Engineer: The surface this antibody Fv covers is a patch of strands and loops, plus the C-terminal tail, on the molybdopterin synthase sulfur carrier subunit from Chloroflexota.

The target sequence is: MPLTVVVEFHGVPTVPITSKTIIFTSEQGNRITVRDVIEELLIIEPRLGGTIIDSDNNLLLSSYLGNINGEKFIEGNLDEMKDGDSLIVIPRMAGG

The starting design is: VH: EVQLVESGGGLVQPGGSLRLSCAASGFTLGGYYIHWVRQAPGKGLEWVASIIGNYDMTYYADSVKGRFTISADTSKNTAYLQMNSLRAEDTAVYYCARGRYQKGMDYWGQGTLVTVSS VL: DIQMTQSPSSLSASVGDRVTITCRASQSIDDDLAWYQQKPGKAPKLLIYSADKLESGVPSRFSGSRSGTDFTLTISSLQPEDFATYYCQQLHSSLLTFGQGTKVEIK

The predicted pose of the binder on its target:
């Protein structure tokens, strides 16, 4: 069963896209983490390296925050993502 | 069950200091905003400060910037508001509240009264 | 700072009336607006988030809507327990602001 997550970019003026859908196959495992999402996002959109993503460490750059579903700020890249989840990428100066 | 409990309010003279605590239970504090909101007697709500514990990121209203410091101790699941150089206009009930990204403050404490008076 | 102008400052209504309270933002805030109810001596309670989404456990007679920078809280049929002060709040900016409040009194 494929697992689908969406990465949303809120208030990120250097990136022309507002969201990106990522689909993981069952062969990629049944437990998907924020790290896995960032790795796949960098493959799909390499231009995010150096702008939003630290491509050396597969982490968001320190000027950005991650939030799952608008509910919880991530503790780190090992937080689990479930089918239908959104990872919201927010600049540090964002509201809310 | 999610709960927030404020403590540390009291009577203090102008120019004095006071530290408020907001003990959280039923959730891990670091994954959410913790806000301080105050309400002067008979007046409306005024946002004071916010923290995101997982990022140690803080925000302040202009009226308190430089005088108040919000902090969090995630090992104690507790947020704090250190209030220095207190003025009569800081007199209010101080609430702590949990916030989600752009979705409002879903849980509030009972409030703790701070009175700044000669 | 984003200013939130709430109107009216107070109103009186009868049980069963349809009540509307408005809040205007000084600039675009998308749907990043919440409504709170506060009863005397109590902490505020979240009613509506994201302009029109009902918080869990809130009666369905409460609803929210947006038109541009104008936001509306509606109580479709006022009940005795709805006597309270209502506040809007923007969460678009990290510098949060509340409206000044609307006191709803039952005739």
């Amino acid at each position: 069963m494929p697992l689908t997550v969406v990465v949303e970019f809120h208030g990120v003026p250097t990136v022309p896209i507002t969201s990106k859908t990522i689909i993981f196959t069952s062969e990629q495992g049944n437990r998907i983490t924020v790290r896995d999402v960032i790795e796949e996002l960098l493959i799909i959109e390499p231009r995010l390296g150096g702008t939003i993503i630290d491509s050396d460490n597969n982490l968001l750059l320190s000027s950005y925050l991650g939030n799952i579903n608008g509910e919880k700020f991530i503790e780190g890249n090992l937080d689990e993502m479930k089918d239908g989840d959104s990872l919201i990428v927010i600049p540090r100066m964002a509201g809310g | 069950e999610v709960q927030l409990v404020e403590s540390g309010g009291g009577l203090v003279q102008p120019g004095g200091s006071l530290r408020l605590s907001c003990a959280a239970s039923g959730f891990t504090l670091g994954g959410y905003y913790i806000h301080w909101v105050r309400q002067a007697p008979g007046k409306g709500l005024e946002w004071v400060a916010s923290i995101i514990g997982n990022y140690d990121m803080t925000y302040y209203a202009d009226s308190v910037k430089g005088r108040f410091t919000i902090s969090a101790d995630t090992s104690k699941n507790t947020a704090y508001l250190q209030m220095n150089s207190l003025r009569a206009e800081d007199t209010a009930v101080y609430y702590c509240a949990r916030g989600r990204y752009q979705k409002g403050m879903d849980y509030w404490g009972q409030g703790t009264l701070v009175t700044v008076s000669s | 700072d984003i200013q939130m102008t709430q109107s009216p400052s107070s109103l009186s209504a009868s049980v069963g009336d349809r009540v509307t309270i408005t809040c205007r933002a000084s600039q675009s805030i998308d749907d990043d607006l919440a409504w709170y109810q506060q009863k005397p001596g109590k902490a505020p309670k979240l009613l509506i988030y994201s302009a029109d989404k009902l918080e869990s456990g809130v009666p369905s007679r409460f609803s929210g809507s947006r038109s541009g920078t104008d936001f509306t809280l509606t109580i479709s049929s006022l009940q005795p327990e709805d006597f309270a002060t209502y506040y809007c709040q923007q969460l678009h900016s990290s510098l949060l602001t509340f409206g000044q409040g609307t006191k709803v009194e039952i005739k």

How do the two meet?

Analyst: Heavy CDR-H1 and CDR-H2 gather around target Phe73, with CDR-H2 extending to target Leu65 and Arg92. CDR-H3 covers target His10, Asn69 to Glu71, Ile88 and Ile90, while light CDR-L3 meets the target's last residue, Gly96. Numbering is sequential along each chain, and binder residues are marked heavy or light. Every structure and outcome here is computed, with no lab measurement behind it. Each variant is compared with the template, the best design so far.

Engineer: What is the net effect on binding when the starting design takes heavy G31S?

Analyst: A predicted net gain, so this variant becomes the template. Heavy Gly31, in CDR-H1, offers only a backbone hydrogen bond to target Phe73. Serine keeps it, adds a side-chain bond to the same residue's backbone and rests against target Lys72. That small polar addition seems to outweigh the loss of a bond from heavy Tyr33 to the backbone of target Gly95.

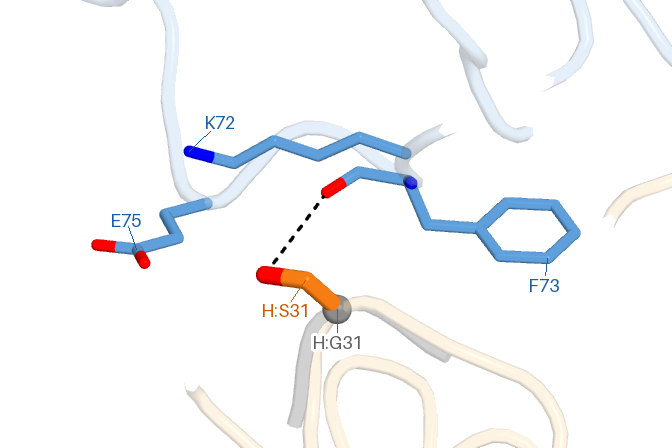
Heavy G31S, with the old residue in gray, the new side chain in orange, and target Lys72, Phe73 and Glu75 in blue. Only one of the repeated predictions is pictured each time, with dashes for its possible hydrogen bonds; the text goes by what most predictions agree on, which may be fewer bonds.

Engineer: Is light L96K harmful or helpful to the complex?

Analyst: Neither; it is predicted to be roughly neutral, and the template stays. Light Leu96, in CDR-L3, has no lasting contact with the target, and lysine only grazes target Gly95 and Gly96. The heavy chain gains contacts with target Gly96 but loses packing against target Leu65 and Gly70, changes that may cancel.

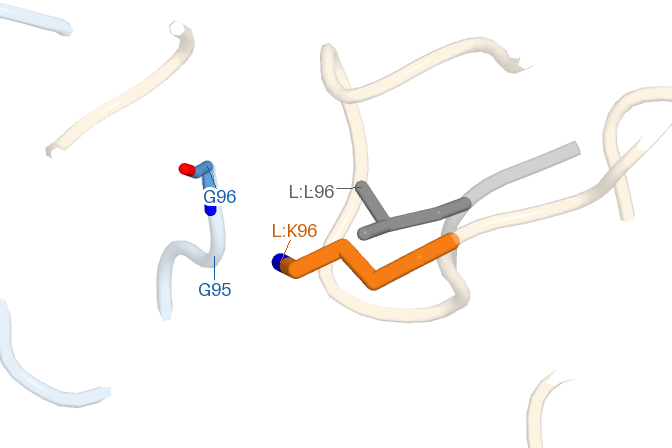
Light L96K beside target Gly95 and Gly96.

Engineer: Does heavy M57D disrupt association with the target?

Analyst: No, modelled association is essentially unaffected, and the template keeps methionine. In CDR-H2, heavy Met57 lies against target Leu65 and Arg92. Aspartate exchanges that packing for a salt bridge to the arginine, while hydrogen bonds from heavy Ser31, Asn54 and Tyr55 rearrange. Pairing the charges appears to be an even trade.

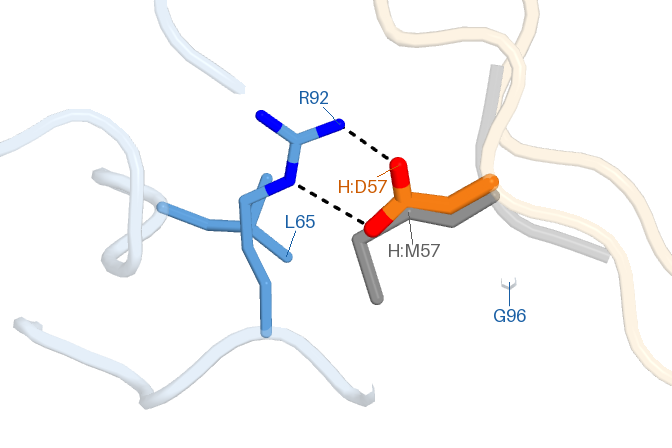
Heavy M57D with target Leu65, Arg92 and Gly96.

Engineer: True or false: with heavy I52F, the binder no longer binds as well as the template.

Analyst: True, it is predicted to bind far less well. Heavy Ile52, in CDR-H2, sits against the ring of target Phe73. With phenylalanine, the complex cannot be placed reliably, so there are no new contacts to read. Both side chains are hydrophobic, which suggests that the larger, rigid ring does not fit the space.

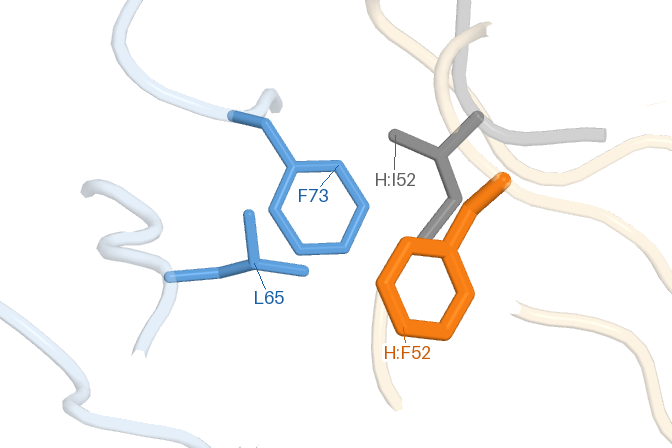
Heavy I52F near target Leu65 and Phe73.

Engineer: How does the heavy Y55Q variant fare against the template?

Analyst: It fares worse in the prediction. Heavy Tyr55, also in CDR-H2, lies against target Leu65, Phe73 and Arg92 and hydrogen-bonds to the backbone of target Gly66. Glutamine still touches the leucine and bonds to the arginine, but loses the phenylalanine and glycine contacts. A flexible amide probably cannot cover this partly hydrophobic patch as a ring does.

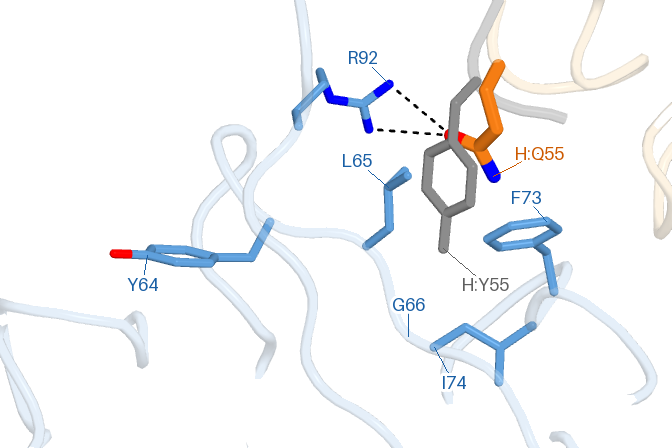
Heavy Y55Q among target Leu65, Gly66, Phe73 and Arg92.

Engineer: What is the net effect of altering the template with heavy S31K?

Analyst: A large net loss in predicted binding. Lysine keeps the backbone bond to target Phe73 and reaches target Asp79 for a salt bridge, but gives up serine's side-chain bond and its packing against target Lys72. Heavy Tyr101 also stops packing against target His10. A long, positive side chain may sit poorly beside the target's own lysine, even with a salt bridge available.

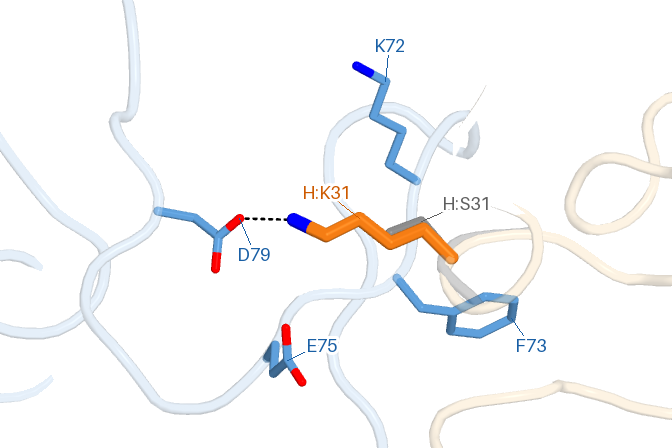
Heavy S31K with target Lys72, Phe73, Glu75 and Asp79.

Engineer: Does light S94Q help or harm the complex?

Analyst: Neither; the computed effect is about neutral, so it is not carried forward. Light Ser94, in CDR-L3, only brushes target Ala94 and Gly95, and glutamine makes no persistent contact. There seems to be little at stake on this edge of the interface.

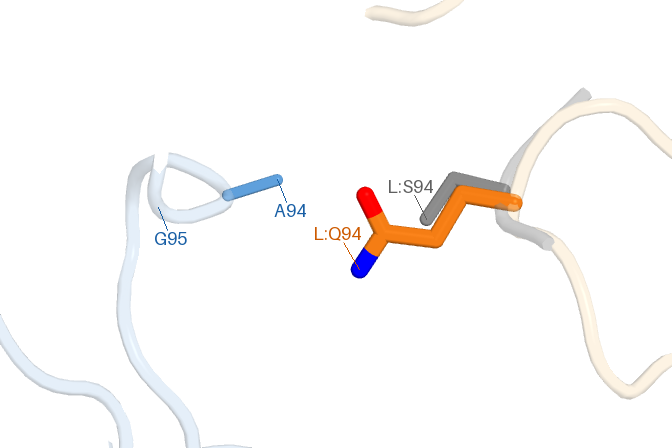
Light S94Q near target Ala94 and Gly95.

Engineer: Does heavy Q102L disrupt the association?

Analyst: No, association is predicted to be promoted, and this variant becomes the template. Heavy Gln102, in CDR-H3, makes only glancing contact with target His10. Leucine instead settles against target Gly96 and forms a backbone-to-backbone hydrogen bond with it. Its side chain cannot hydrogen-bond, so it may help by giving the target's flexible tail a surface to rest on, bringing the backbones together.

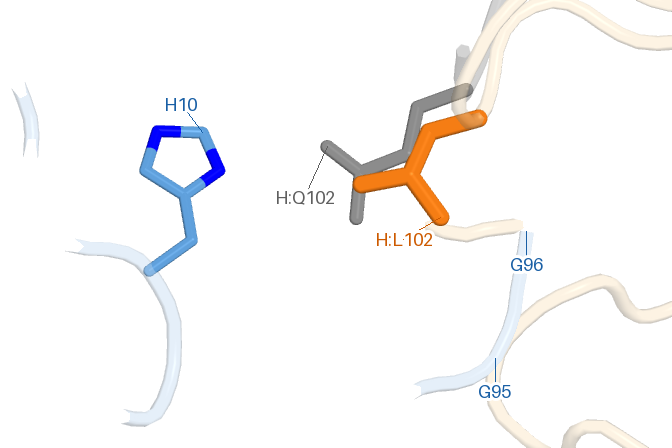
Heavy Q102L with target His10, Gly95 and Gly96.

Engineer: True or false: heavy Y101F leaves the binder binding less well than the template.

Analyst: False; it is expected to bind about as well, and the template keeps tyrosine. Heavy Tyr101, in CDR-H3, nestles among target His10, Gly70, Ile88 and Ile90, with a side-chain hydrogen bond to the histidine and a backbone one to the glycine. Phenylalanine loses the histidine bond and the contact with target Ile88 but retains the rest. The hydroxyl therefore looks dispensable.

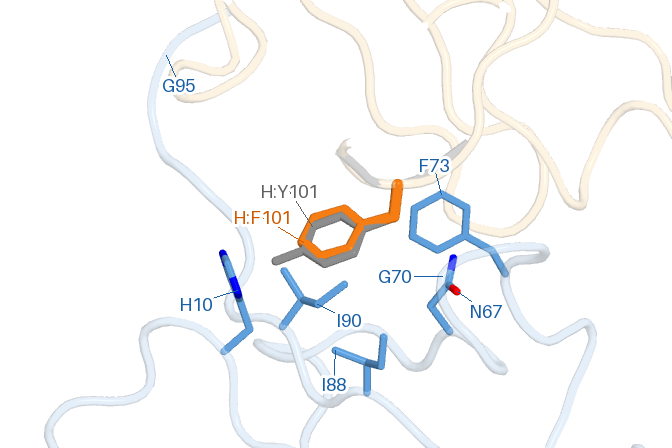
Heavy Y101F among target His10, Gly70, Ile88 and Ile90.

Engineer: How does the heavy Y101D variant fare by comparison with the template?

Analyst: It fares far worse in the prediction, with no dependable bound arrangement. Aspartate removes the ring that lies against target Ile88 and Ile90 and brings a negative charge to that nonpolar surface. Lost packing and the cost of taking a charge out of water are both plausible causes.

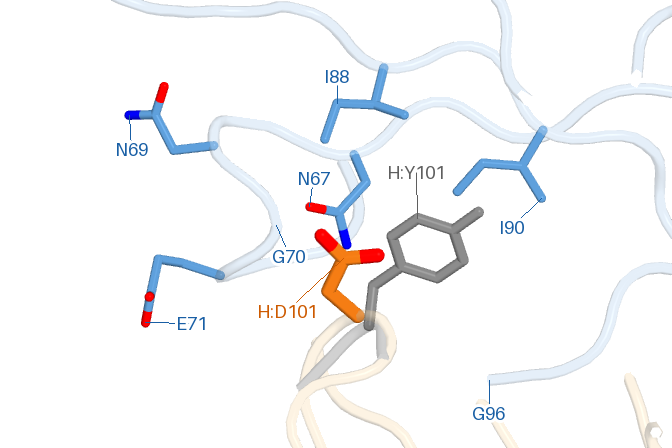
Heavy Y101D laid onto the template's pose, with target Gly70, Glu71, Ile88 and Ile90.

Engineer: What is the net effect on binding of heavy R100Y?

Analyst: A large predicted loss. Heavy Arg100, in CDR-H3, lies along target Glu71 and forms a salt bridge with it. Tyrosine preserves the packing but has no positive charge to offer. Heavy Tyr32, Tyr33 and Tyr59 also lose contacts with target Lys72, Gly96 and Arg92, respectively, so the charge pair may help seat the wider interface.

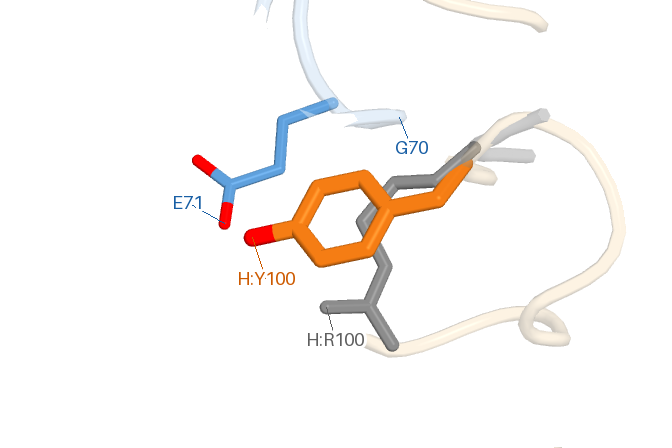
Heavy R100Y beside target Gly70 and Glu71.

Engineer: Is light S93G harmful or helpful?

Analyst: Neither; it is modelled as roughly neutral, leaving the template unchanged. Serine and glycine alike just skim target Gly95 and Gly96 from this CDR-L3 position. Heavy Tyr101 picks up contact with target Gly96, without evident benefit.

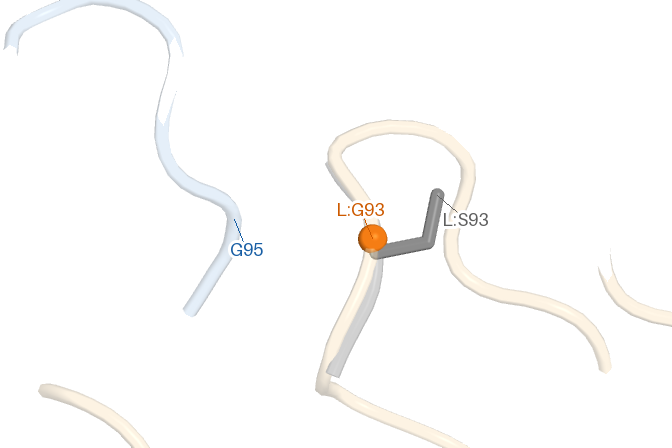
Light S93G near target Gly95.

Engineer: Does heavy Y101K disrupt the binder's association with the target?

Analyst: Yes, predicted association is severely disrupted, and no trustworthy structure of the complex emerges. Lysine has a long hydrocarbon stem, but it is flexible and ends in a charge. It presumably cannot replace a flat ring against target His10 and Ile90. Neither sign of charge appears to suit this site.

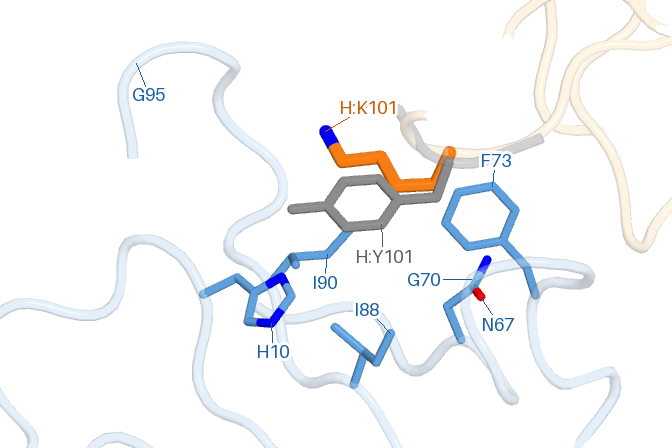
Heavy Y101K with target His10, Gly70, Ile88 and Ile90.

Engineer: True or false: with heavy I52V, binding falls below the template's.

Analyst: False; it is predicted to bind just about as well, and isoleucine stays. Valine is a carbon smaller but similarly branched, and it still rests against target Phe73. Set beside the phenylalanine variant, this suggests a space that tolerates a little trimming much better than added bulk.

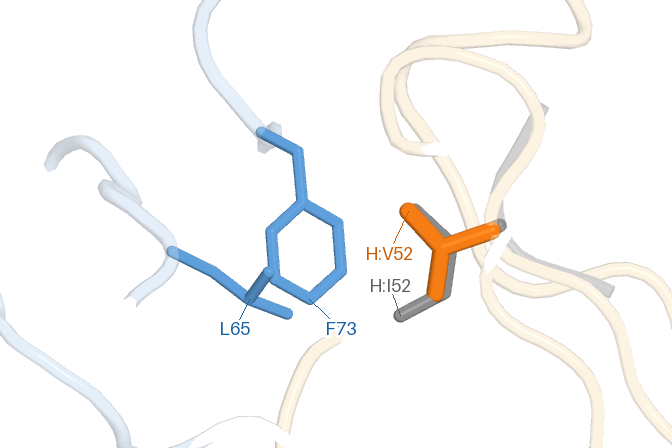
Heavy I52V beside target Leu65 and Phe73.

Engineer: Briefly, how does the heavy Y101S variant fare?

Analyst: It is computed to fare far worse than the template, and its placement on the target is uncertain. Serine has a hydroxyl and no charge, but is probably too short to span the surface from target His10 to Ile90. Charge alone thus cannot explain the losses here. What serine, aspartate and lysine all lack, and phenylalanine keeps, is the aromatic ring.

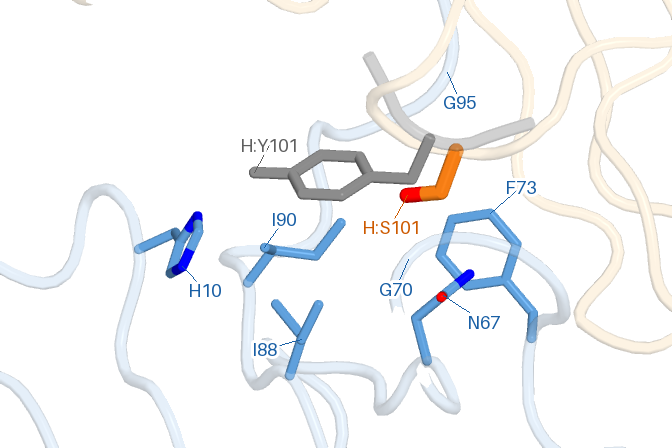
Heavy Y101S among target His10, Gly70, Ile88 and Ile90.

Engineer: What is the net effect when the template takes heavy M57A?

Analyst: A net gain in predicted binding, making this variant the template. Alanine gives up methionine's contact with target Leu65 but stays against target Arg92. The backbones of heavy Tyr55 and Asp56 now hydrogen-bond to that arginine, and heavy Asn54 packs against target Ile74. Heavy Ser31 loses its side-chain bond to target Phe73, and heavy Lys103 its packing against target Gly70. A very small side chain may let the arginine reach the loop's backbone, whereas aspartate engages it directly.

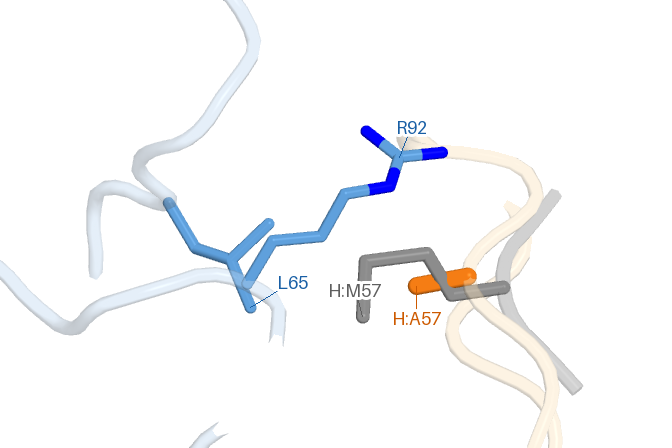
Heavy M57A with target Leu65 and Arg92.

Engineer: Is heavy Y33F harmful or helpful to the complex?

Analyst: Neither; the prediction is roughly neutral, so tyrosine remains. At this CDR-H1 position, either ring lies against target Phe73 and Gly96. The tyrosine makes no steady hydrogen bond to the target in the template, which probably explains why its hydroxyl is not missed.

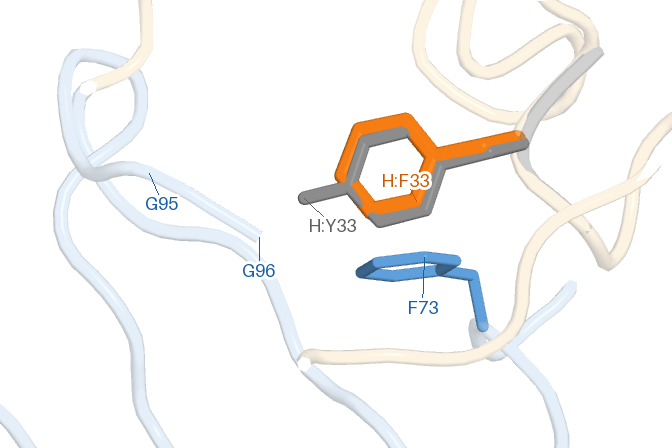
Heavy Y33F near target Phe73, Gly95 and Gly96.

Engineer: Which design is best overall?

Analyst: The one carrying the heavy substitutions G31S, Q102L and M57A. It is predicted to bind far better than the start, and its interface is modelled with confidence.

Its sequence is: VH: EVQLVESGGGLVQPGGSLRLSCAASGFTLGSYYIHWVRQAPGKGLEWVASIIGNYDATYYADSVKGRFTISADTSKNTAYLQMNSLRAEDTAVYYCARGRYLKGMDYWGQGTLVTVSS VL: DIQMTQSPSSLSASVGDRVTITCRASQSIDDDLAWYQQKPGKAPKLLIYSADKLESGVPSRFSGSRSGTDFTLTISSLQPEDFATYYCQQLHSSLLTFGQGTKVEIK

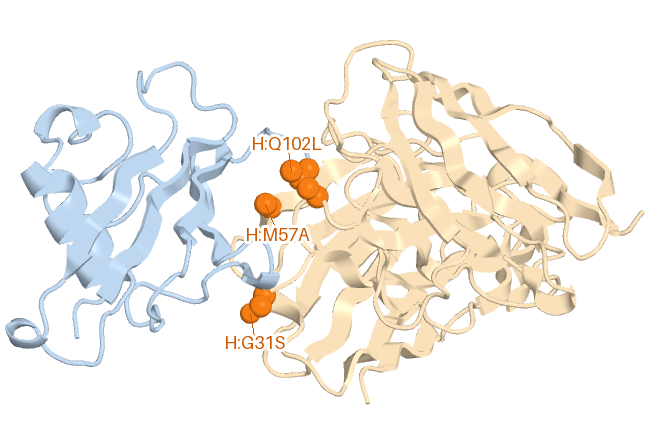
The whole final complex, with the target pale blue, the binder pale orange and the side chains that differ from the start as orange spheres.

Engineer: What does this target want from a binder?

Analyst: The predictions favor an interface carried mainly by the heavy chain. In CDR-H3, that means arginine at heavy 100 to pair with target Glu71, an aromatic ring at heavy 101 against target His10 and Ile90, and leucine at heavy 102 against the target's terminal Gly96.

Around target Phe73, they favor a small polar serine at heavy 31, a compact branched side chain at heavy 52, tyrosine at heavy 55, and either tyrosine or phenylalanine at heavy 33. Alanine is preferred at heavy 57, apparently leaving room for target Arg92. The light-chain substitutions tried near the tail make little difference.

They argue against lysine at heavy 31, a bulky ring at heavy 52, removing the ring at heavy 55 or 101, and giving up the charge at heavy 100. A new salt bridge is no guarantee of better predicted binding when it comes at the cost of existing packing.